A phenylalanine on a strand distinguishes this site on the target, a transglutaminase-like superfamily protein from an unclassified Sphingomonas. Around it lie a helix, neighbouring strands and loops bearing prolines and a glutamate. All structures and binding outcomes described here are predictions from modelling, not measurements.

Target sequence: MRRATTALTMGPLRQALVIEAAASLLAARLRLRLQPFGRIMAGLGRFVPPTPVDAPLPVDLVRRRRIAQVRWAIEVAAPLMPFRAVCLQRSLAGRAMLARRGIDAILHFGGTVNAGAPDGEHAWLTADGIGVAGYPIDPATVEIGRIVPPGWP

Starting binder, a 91-residue minibinder: SPAEALKALAKEFNGADITEKQFLRFLRGLRKVRRLMKKLGISPAQHKEEIEDIFELLYKLLRGDGDLDELEEAIDDLEEKIERVERRRRQ

Modelled complex:
């Protein structure tokens, strides 16, 4: 009885996560088209230089599962969208989903170091040091800045 | 110091009302400046005036009146100057 009940509730929860991710991806695309870009960025927090990464803190297992669920849901939903969801849109969607769960996230910006050609800038999202959106990242990518949540140092 | 300059630049960004295009140009410029700072190592004081000029060009990009080509030229000029100094020391 308990295993069948758990299996049934797990299925609808996964479906709900994918629907939420799709809605969050659409919302991110619409915000970028309709809202002034500066307002969007200011609402995310403060742009700061990258800092050395401290040793990972122990993380609550439930919190870690929430982060992994958000990552999974965005990875599933993004290819299903009727538009190409780029790394910034995926990162904004992931941040919105994590915020609804009370989980702070860091939005990172970077690019590769190459002579001559434009490399294209890249955005990615982490929570508790765990990658959420914008992965995989080219190993040659150098982080040049990040947006930290309000009230962080 | 370079660390303080980057912090000041980040504070200016947080007060700026920029477009996505301006932000992407700023990120590209900042990437090039960070590459330059890494190349200079821990001793940027040797080229203080040139570095201050480069950061002023970055501030102009944030304010929407900057030119990325001008920033790239300033970086290229400093790199060339560094190479000339190194050649003379070895001769």
């Amino acid at each position: 009885m308990r295993r069948a009940t758990t299996a049934l509730t797990m299925g609808p929860l996964r479906q709900a996560l994918v629907i939420e991710a799709a809605a969050s991806l659409l919302a991110a695309r619409l915000r970028l088209r309709l809202q002034p870009f500066g307002r969007i960025m200011a609402g995310l927090g403060r742009f700061v230089p990258p800092t050395p990464v401290d040793a990972p803190l122990p993380v609550d297992l439930v919190r870690r599962r929430r982060i992994a669920q958000v990552r999974w849901a965005i990875e599933v939903a993004a290819p299903l969208m009727p538009f190409r969801a780029v790394c910034l849109q995926r990162s904004l969607a992931g941040r919105a989903m994590l915020a609804r769960r009370g989980i702070d996230a860091i939005l990172h910006f970077g690019g590769t170091v190459n002579a001559g050609a434009p490399d294209g800038e890249h955005a990615w999202l982490t929570a508790d040091g765990i990658g959420v959106a914008g992965y995989p990242i080219d190993p040659a990518t150098v982080e040049i800045g990040r947006i930290v949540p309000p009230g962080w140092p | 110091s370079p660390a303080e300059a980057l912090k000041a630049l980040a504070k200016e960004f947080n007060g700026a009302d920029i477009t996505e295009k301006q932000f992407l140009r700023f990120l590209r410029g900042l990437r090039k400046v960070r590459r330059l700072m890494k190349k200079l190592g821990i001793s940027p004081a040797q080229h203080k005036e040139e570095i201050e000029d480069i950061f002023e060009l970055l501030y102009k990009l944030l304010r929407g009146d900057g030119d990325l080509d001008e920033l790239e030229e300033a970086i290229d000029d400093l790199e060339e100057k560094i190479e000339r100094v190194e050649r003379r020391r070895r001769q």

Binder helix 1 initially lay against target Phe47, the following loop met the target helix, and helix 2 stretched from target Phe37 to Val113. Each variant was made from the parent sequence, the best design at that point, and compared with it. All edits refer to the binder.

## Variant 1

With p.Ile18Leu/p.Phe23Val/p.Leu27Glu applied, predicted binding was greatly reduced. Loop residue Ile18 had hydrogen-bonded to target Gly38, backbone to backbone. On helix 2, Phe23 had covered target Phe37, Phe47 and Phe109, while Leu27 reached target Phe47, Phe109, Glu121 and Ile144. No reliable pose emerged, perhaps because valine underfilled the aromatic patch and glutamate brought charge into it.

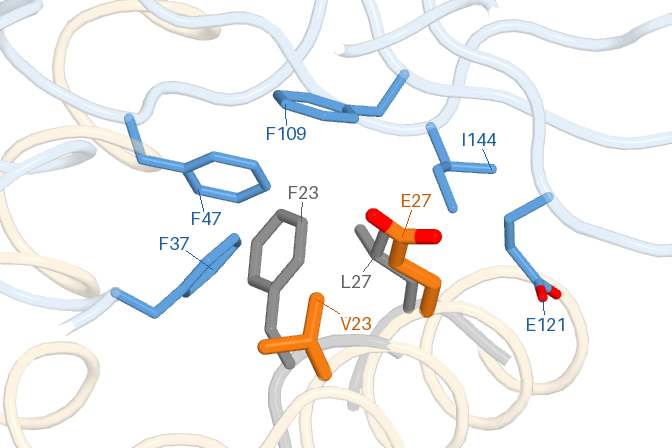
Edits p.Phe23Val/p.Leu27Glu, overlaid on the parent pose near target Phe37, Phe47 and Phe109, with old side chains gray, new ones orange and target residues blue. In every panel, a dashed line is a polar contact in that particular model; the description keeps to bonds found in a majority of the models.

## Variant 2

The p.Asn14Tyr/p.Phe23Met/p.Leu27Val variant was predicted to bind less avidly than the parent sequence. On helix 1, Tyr14 kept the asparagine's hydrogen bond to the target Phe47 backbone but not its packing. The binder docked differently, with neither Met23 nor Val27 in steady contact, suggesting that hydrophobicity without the original shape was insufficient.

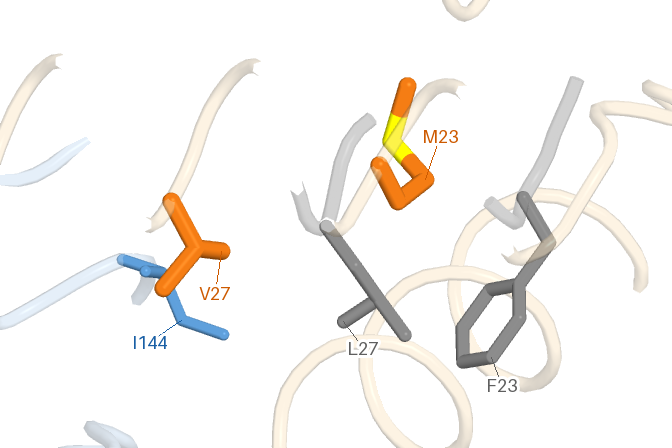
Edits p.Phe23Met/p.Leu27Val near target Ile144, with the old binder overlaid on the new pose.

## Variant 3

The edits p.Ile18Val/p.Glu20Gln brought a predicted improvement and were carried forward. Val18 preserved the backbone bond to target Gly38, and Gln20, now uncharged, still rested on target Phe37 from helix 2. These unchanged contacts did not explain the gain. The pose shifted, however: helix 1 lost packing on target Phe47, while on helix 3 Phe55 gained target Phe47 and Val48, and Ile51 gained target Pro49.

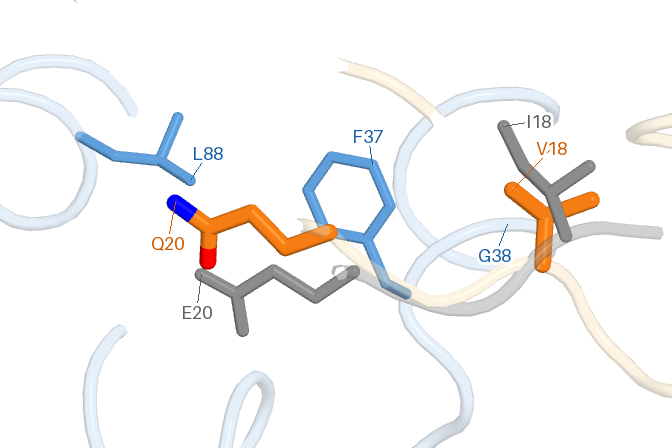
Edits p.Ile18Val/p.Glu20Gln beside target Phe37 and Gly38.

## Variant 4

With p.Phe55Tyr/p.Tyr59Phe/p.Leu62Asn applied to helix 3, binding was expected to fall sharply. Phe55 had nestled against target Phe47, Val48, Pro49 and Gly145, Tyr59 against target Ala42, Gly45 and Arg46, and Leu62 against target Gly38. The variant could not be docked with confidence. Burying polar groups at positions 55 and 62 may have been costly.

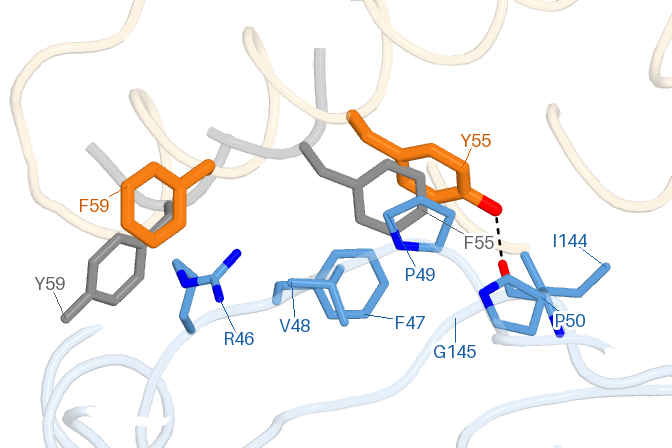
Edits p.Phe55Tyr/p.Tyr59Phe near target Arg46, Phe47, Val48 and Pro49.

## Variant 5

The p.Phe23Tyr/p.Leu27Lys/p.Glu52Leu variant was predicted to bind far less avidly, and it yielded no dependable pose. Helix 3 residue Glu52 had touched target Pro49. The other edits introduced a hydroxyl and a positive charge where Phe23 and Leu27 had met target Phe47 and Phe109, whose rings probably offered little compensation for lost water.

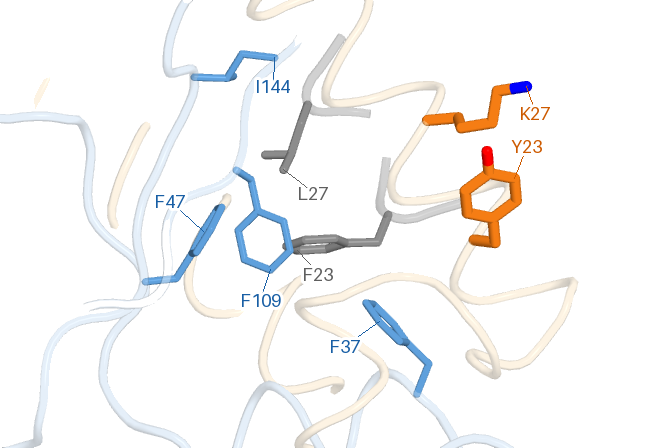
Edits p.Phe23Tyr/p.Leu27Lys, overlaid on the parent pose near target Phe37, Phe47 and Phe109.

## Variant 6

For p.Arg34Tyr/p.Glu52Asp/p.Arg63Lys, the computed outcome was an improvement, and this became the parent sequence. Arg34 on helix 2 had only grazed target Pro49, Pro50 and Ile144, whereas Tyr34 packed against Ile144 and hydrogen-bonded to its backbone. On helix 3, Asp52 and Lys63 loosened contacts with target Pro49 and Ala42, respectively. As the pose shifted, binder Leu30 gained target Ile144, and binder Leu27 traded target Phe47 for Glu121. Tyrosine plausibly suited the strand, although its contribution was not isolated.

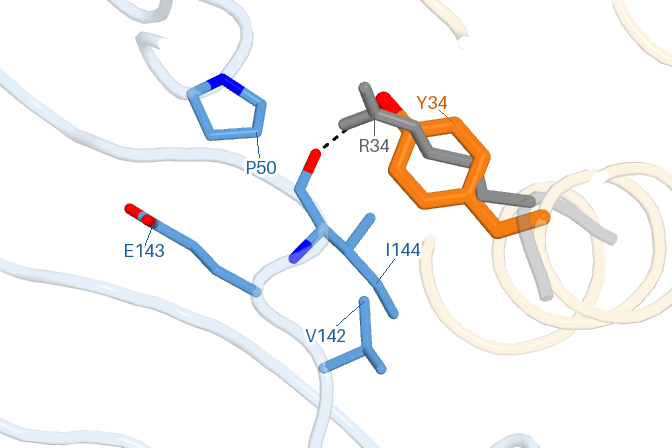
Edit p.Arg34Tyr near target Pro50, Val142 and Ile144, with the old binder overlaid on the new pose.

## Variant 7

With p.Phe23Tyr/p.Arg31Val/p.Ile51Phe applied, predicted binding dropped steeply and no credible pose remained. From helix 2, Arg31 had formed salt bridges with target Asp119 and Glu121 and a hydrogen bond to the target Gly120 backbone, none of which valine could supply. The variant also added a hydroxyl at position 23 and bulk where Ile51 had met target Pro49.

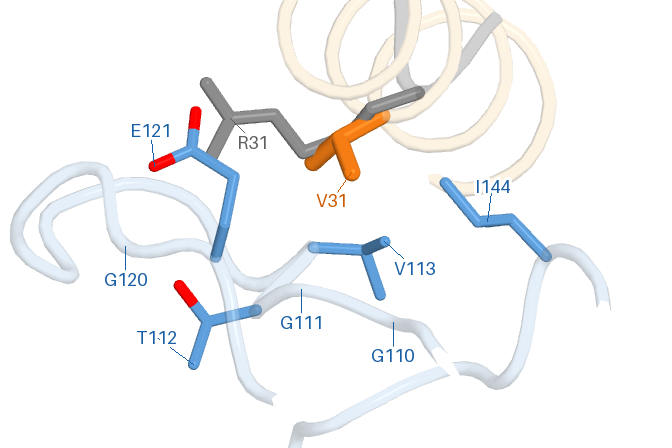
Edit p.Arg31Val near target Gly111, Gly120, Glu121 and Ile144.

## Variant 8

The p.Ala8Met/p.Phe55Met variant was expected to bind much less avidly. Ala8 on helix 1 had merely brushed target Arg84, whereas Phe55 had lain along target Phe47 to Pro49. Neither methionine held a steady contact in the shifted pose. A flexible chain was presumably a poor substitute for the flat ring.

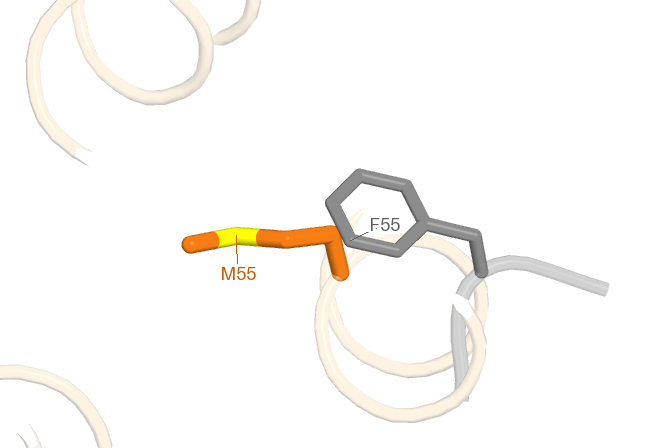
Edit p.Phe55Met, with the old binder overlaid on the new pose and no target residue close enough to draw.

## Variant 9

The edits p.Ala8Leu/p.Phe23Tyr/p.Arg28Ile produced a large predicted decline, leaving no trustworthy pose. Ala8 had been peripheral, but helix 2 residue Arg28 had formed a salt bridge with target Glu121 that isoleucine could not replace. Tyr23 again accompanied a loss, suggesting, without proving, that a hydroxyl was unwelcome beside target Phe37 and Phe109.

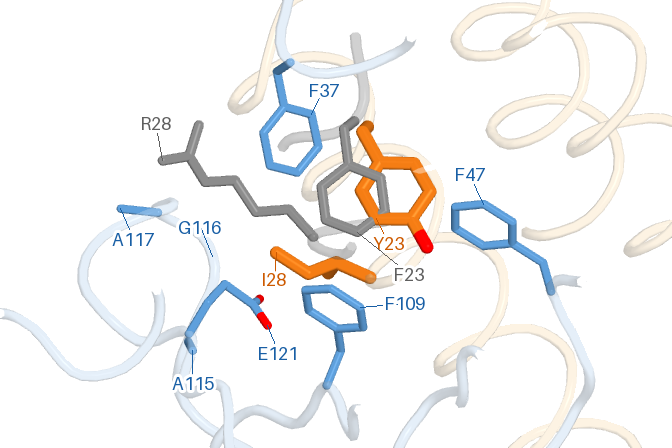
Edits p.Phe23Tyr/p.Arg28Ile near target Phe37, Phe47, Phe109 and Glu121.

## Variant 10

With p.Leu9Phe/p.Glu12Arg/p.Phe55Val applied, modelled binding was much weaker. On helix 1, position 9 moved from target Glu121 to Phe47, and position 12 lost its faint contact with target Val86 and Gln89. Val55, probably too short to replace the ring, made no lasting contact. Helix 1 gained packing as the pose shifted, while binder Ile51 and Leu58 lost target Pro49 and Phe47, respectively.

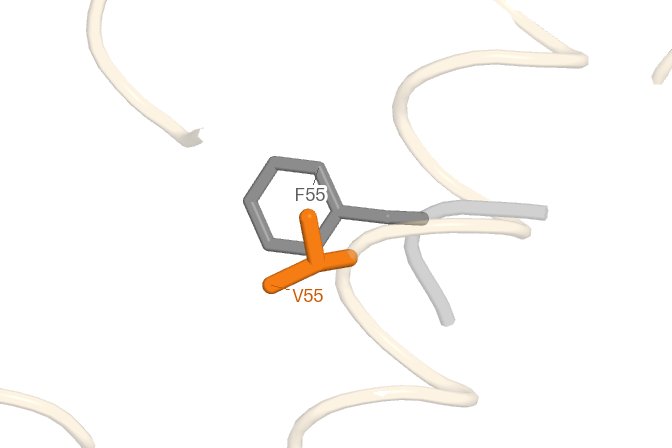
Edit p.Phe55Val, with the old binder overlaid on the new pose and no target residue within drawing range.

## Variant 11

The p.Asp17Asn/p.Tyr59Arg variant was predicted to bind more avidly and became the parent sequence. Loop residue Asn17 touched target Pro36 more lightly than aspartate had. Tyr59 had packed on target Ala42 and Phe47; in the shifted pose, Arg59 lay along target Arg46 and hydrogen-bonded to the target Phe47 backbone. That bond may have outweighed repulsion between the arginines, though both edits also removed negative or added positive charge, and neither was tested alone.

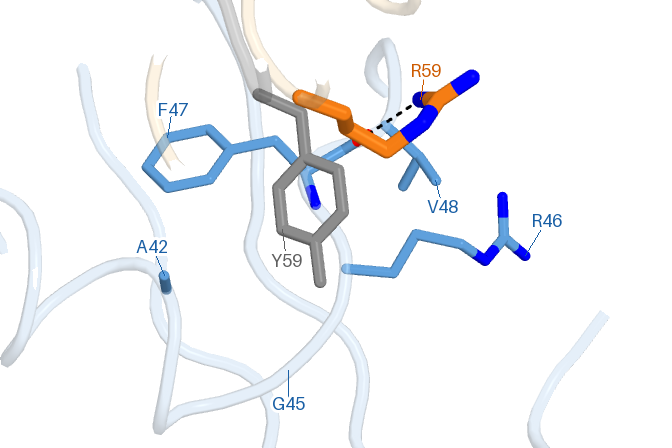
Edit p.Tyr59Arg beside target Ala42, Arg46 and Phe47.

## Variant 12

For p.Val18Met/p.Phe55Pro, the predicted outcome was a severe decline. Met18 retained the backbone bond to target Gly38, consistent with a contact largely indifferent to the side chain. Pro55 lost the ring's packing and may also have distorted helix 3. The binder shifted, bringing helix 1 onto target Phe47 and drawing Phe23 off it.

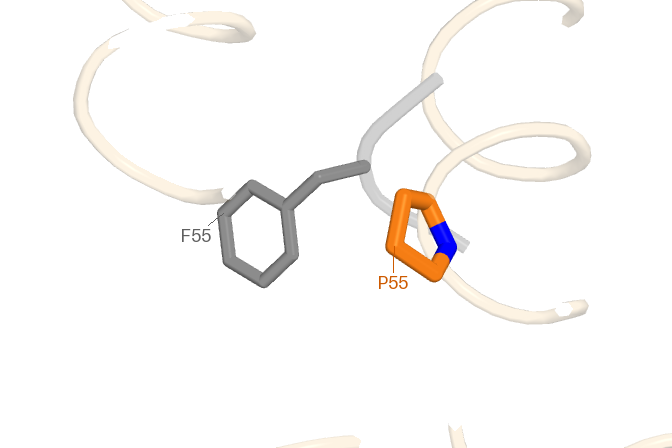
Edit p.Phe55Pro, with the old binder overlaid on the new pose and no target residue near enough to show.

## Variant 13

With p.Ala16Ser/p.Leu24Asp/p.Leu30Ser applied, binding was presumably far weaker. Loop residue Ser16 lost alanine's slight contact with target Pro36. On helix 2, Asp24 scarcely reached target Glu121, against which leucine had packed, possibly because like charges repelled. Ser30 still met target Ile144 but offered less nonpolar surface, and in the shifted pose binder Tyr34 lost its packing on target Pro50 and Ile144.

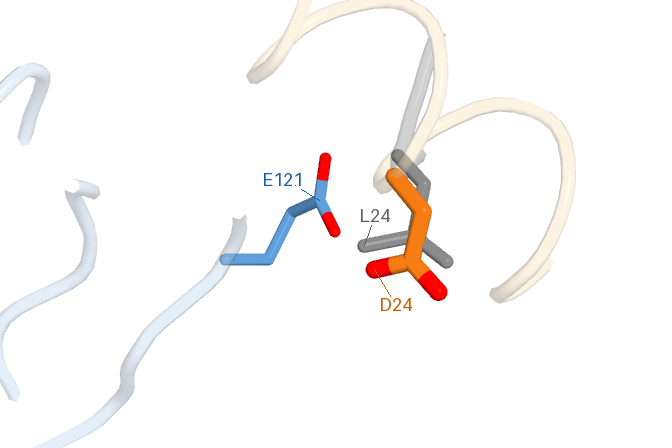
Edit p.Leu24Asp beside target Glu121.

## Variant 14

The p.Leu24Met/p.Lys38Arg variant was predicted to bind about as well as the parent sequence and was not retained. Met24 packed on target Glu121 as leucine had. Further along helix 2, where Lys38 had made no steady contact, arginine reached target Val113 and hydrogen-bonded to target Asn114. These additions brought no evident benefit, perhaps because they lay at the rim.

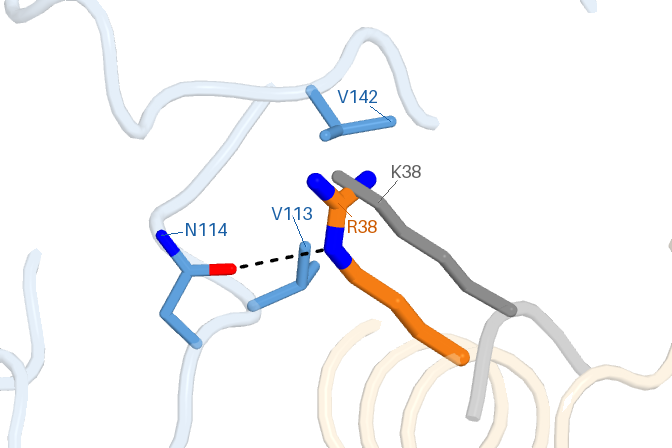
Edit p.Lys38Arg near target Val113 and Asn114.

## Variant 15

The edits p.Leu24Ile/p.Leu27Met led to a large computed decline. Ile24 still met target Glu121, but Met27 gave up target Phe109 and Glu121, lying against Ile144 and Gly145 instead. Binder Arg31 also lost its hydrogen bond to the target Thr112 backbone. Leucine's shape at position 27 may have helped seat helix 2, although isoleucine's lower helix propensity could also have contributed.

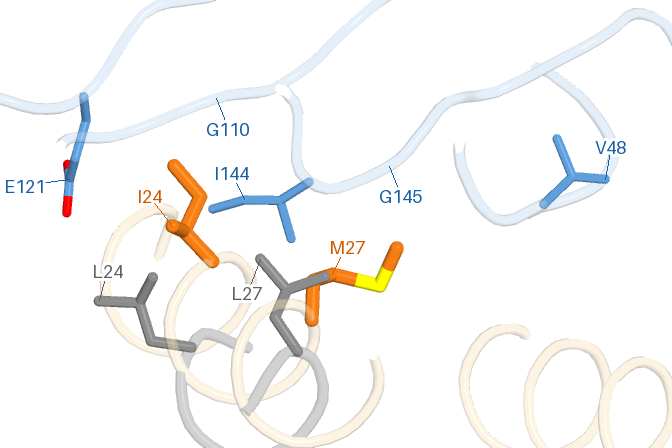
Edits p.Leu24Ile/p.Leu27Met near target Glu121, Ile144 and Gly145, with the old binder overlaid on the new pose.

## Variant 16

With p.Arg35Leu/p.Phe55Leu applied, predicted binding was greatly diminished. Leu35 on helix 2 preserved arginine's packing on target Val113, but Leu55 kept none of the ring's contacts. Binder Ile51 and Leu58 also lost packing as helix 1 moved onto target Phe47. Even a sizeable aliphatic residue seemed unable to anchor helix 3.

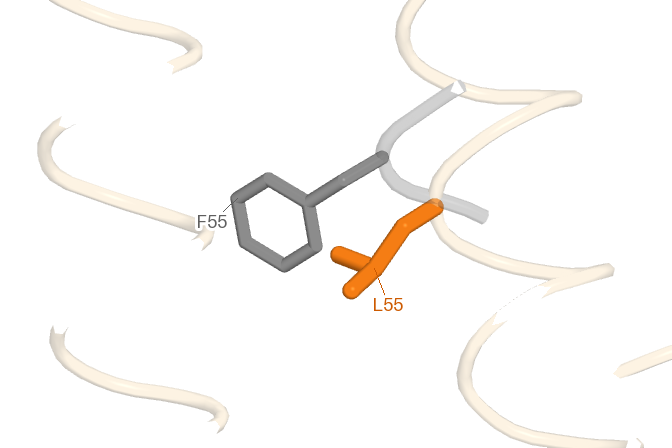
Edit p.Phe55Leu, with the old binder overlaid on the new pose and no target residue close enough to appear.

## Variant 17

The p.Asn14Gly/p.Lys38Arg/p.Arg59Asp variant was expected to bind less avidly. Position 14, previously without steady contact, now grazed target Arg39, and Arg38 again reached target Val113. Asp59 kept a hydrogen bond to the target Phe47 backbone and removed the like-charge pairing, but lost packing on target Arg46. Side-chain length may have mattered more than charge here, although glycine could also have loosened helix 1.

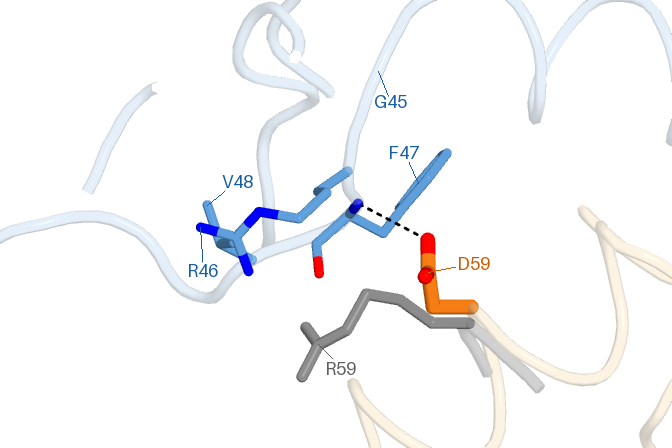
Edit p.Arg59Asp beside target Arg46 and Phe47.

## Variant 18

For p.Ala16Tyr/p.Arg31Asn, the modelled outcome was a decline. Tyr16 lost the light touch on target Pro36. Asn31 retained packing on target Gly111 but lost arginine's contact with target Ile144, its bond to the Thr112 backbone and its salt bridge with Glu121, presumably for want of reach and charge. The pose shifted, and binder Phe55 left target Phe47.

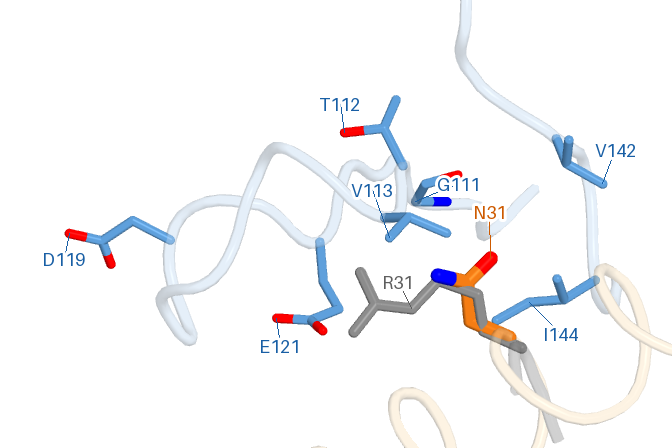
Edit p.Arg31Asn near target Gly111, Thr112, Glu121 and Ile144.

## Requirements of the site

Variant 11 was the best design overall, with a confidently modelled interface and far stronger predicted binding than the starting binder. It carried p.Asp17Asn/p.Ile18Val/p.Glu20Gln/p.Arg34Tyr/p.Glu52Asp/p.Tyr59Arg/p.Arg63Lys.

Final sequence: SPAEALKALAKEFNGANVTQKQFLRFLRGLRKVYRLMKKLGISPAQHKEEIDDIFELLRKLLKGDGDLDELEEAIDDLEEKIERVERRRRQ

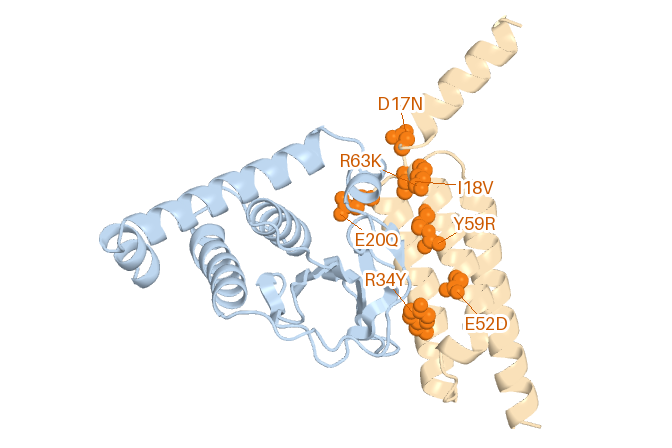
The final complex, with the target pale blue, the binder pale orange and side chains differing from the start as orange spheres.

Because edits came in groups, individual preferences remained inferences. The predictions favored a nonpolar core on binder helices 2 and 3: Phe23 against target Phe37, Phe47 and Phe109, Leu27 between target Phe109 and Ile144, and Phe55 along target Phe47 to Pro49, supported by binder Leu30, Ile51, Leu58 and Leu62. Around this core, they favored Arg28 and Arg31 paired with target Glu121, Tyr34 on target Ile144, a long Arg59 reaching the target Phe47 backbone, and the backbone of residue 18 bonded to target Gly38.

The predictions disfavored variants with charge, hydroxyls or differently shaped hydrophobic residues at binder positions 23, 27 or 55, short uncharged replacements for Arg28 or Arg31, or an acid facing target Glu121. Extra rim contacts, and poses that exchanged helix 3 packing for helix 1 packing, offered no predicted advantage.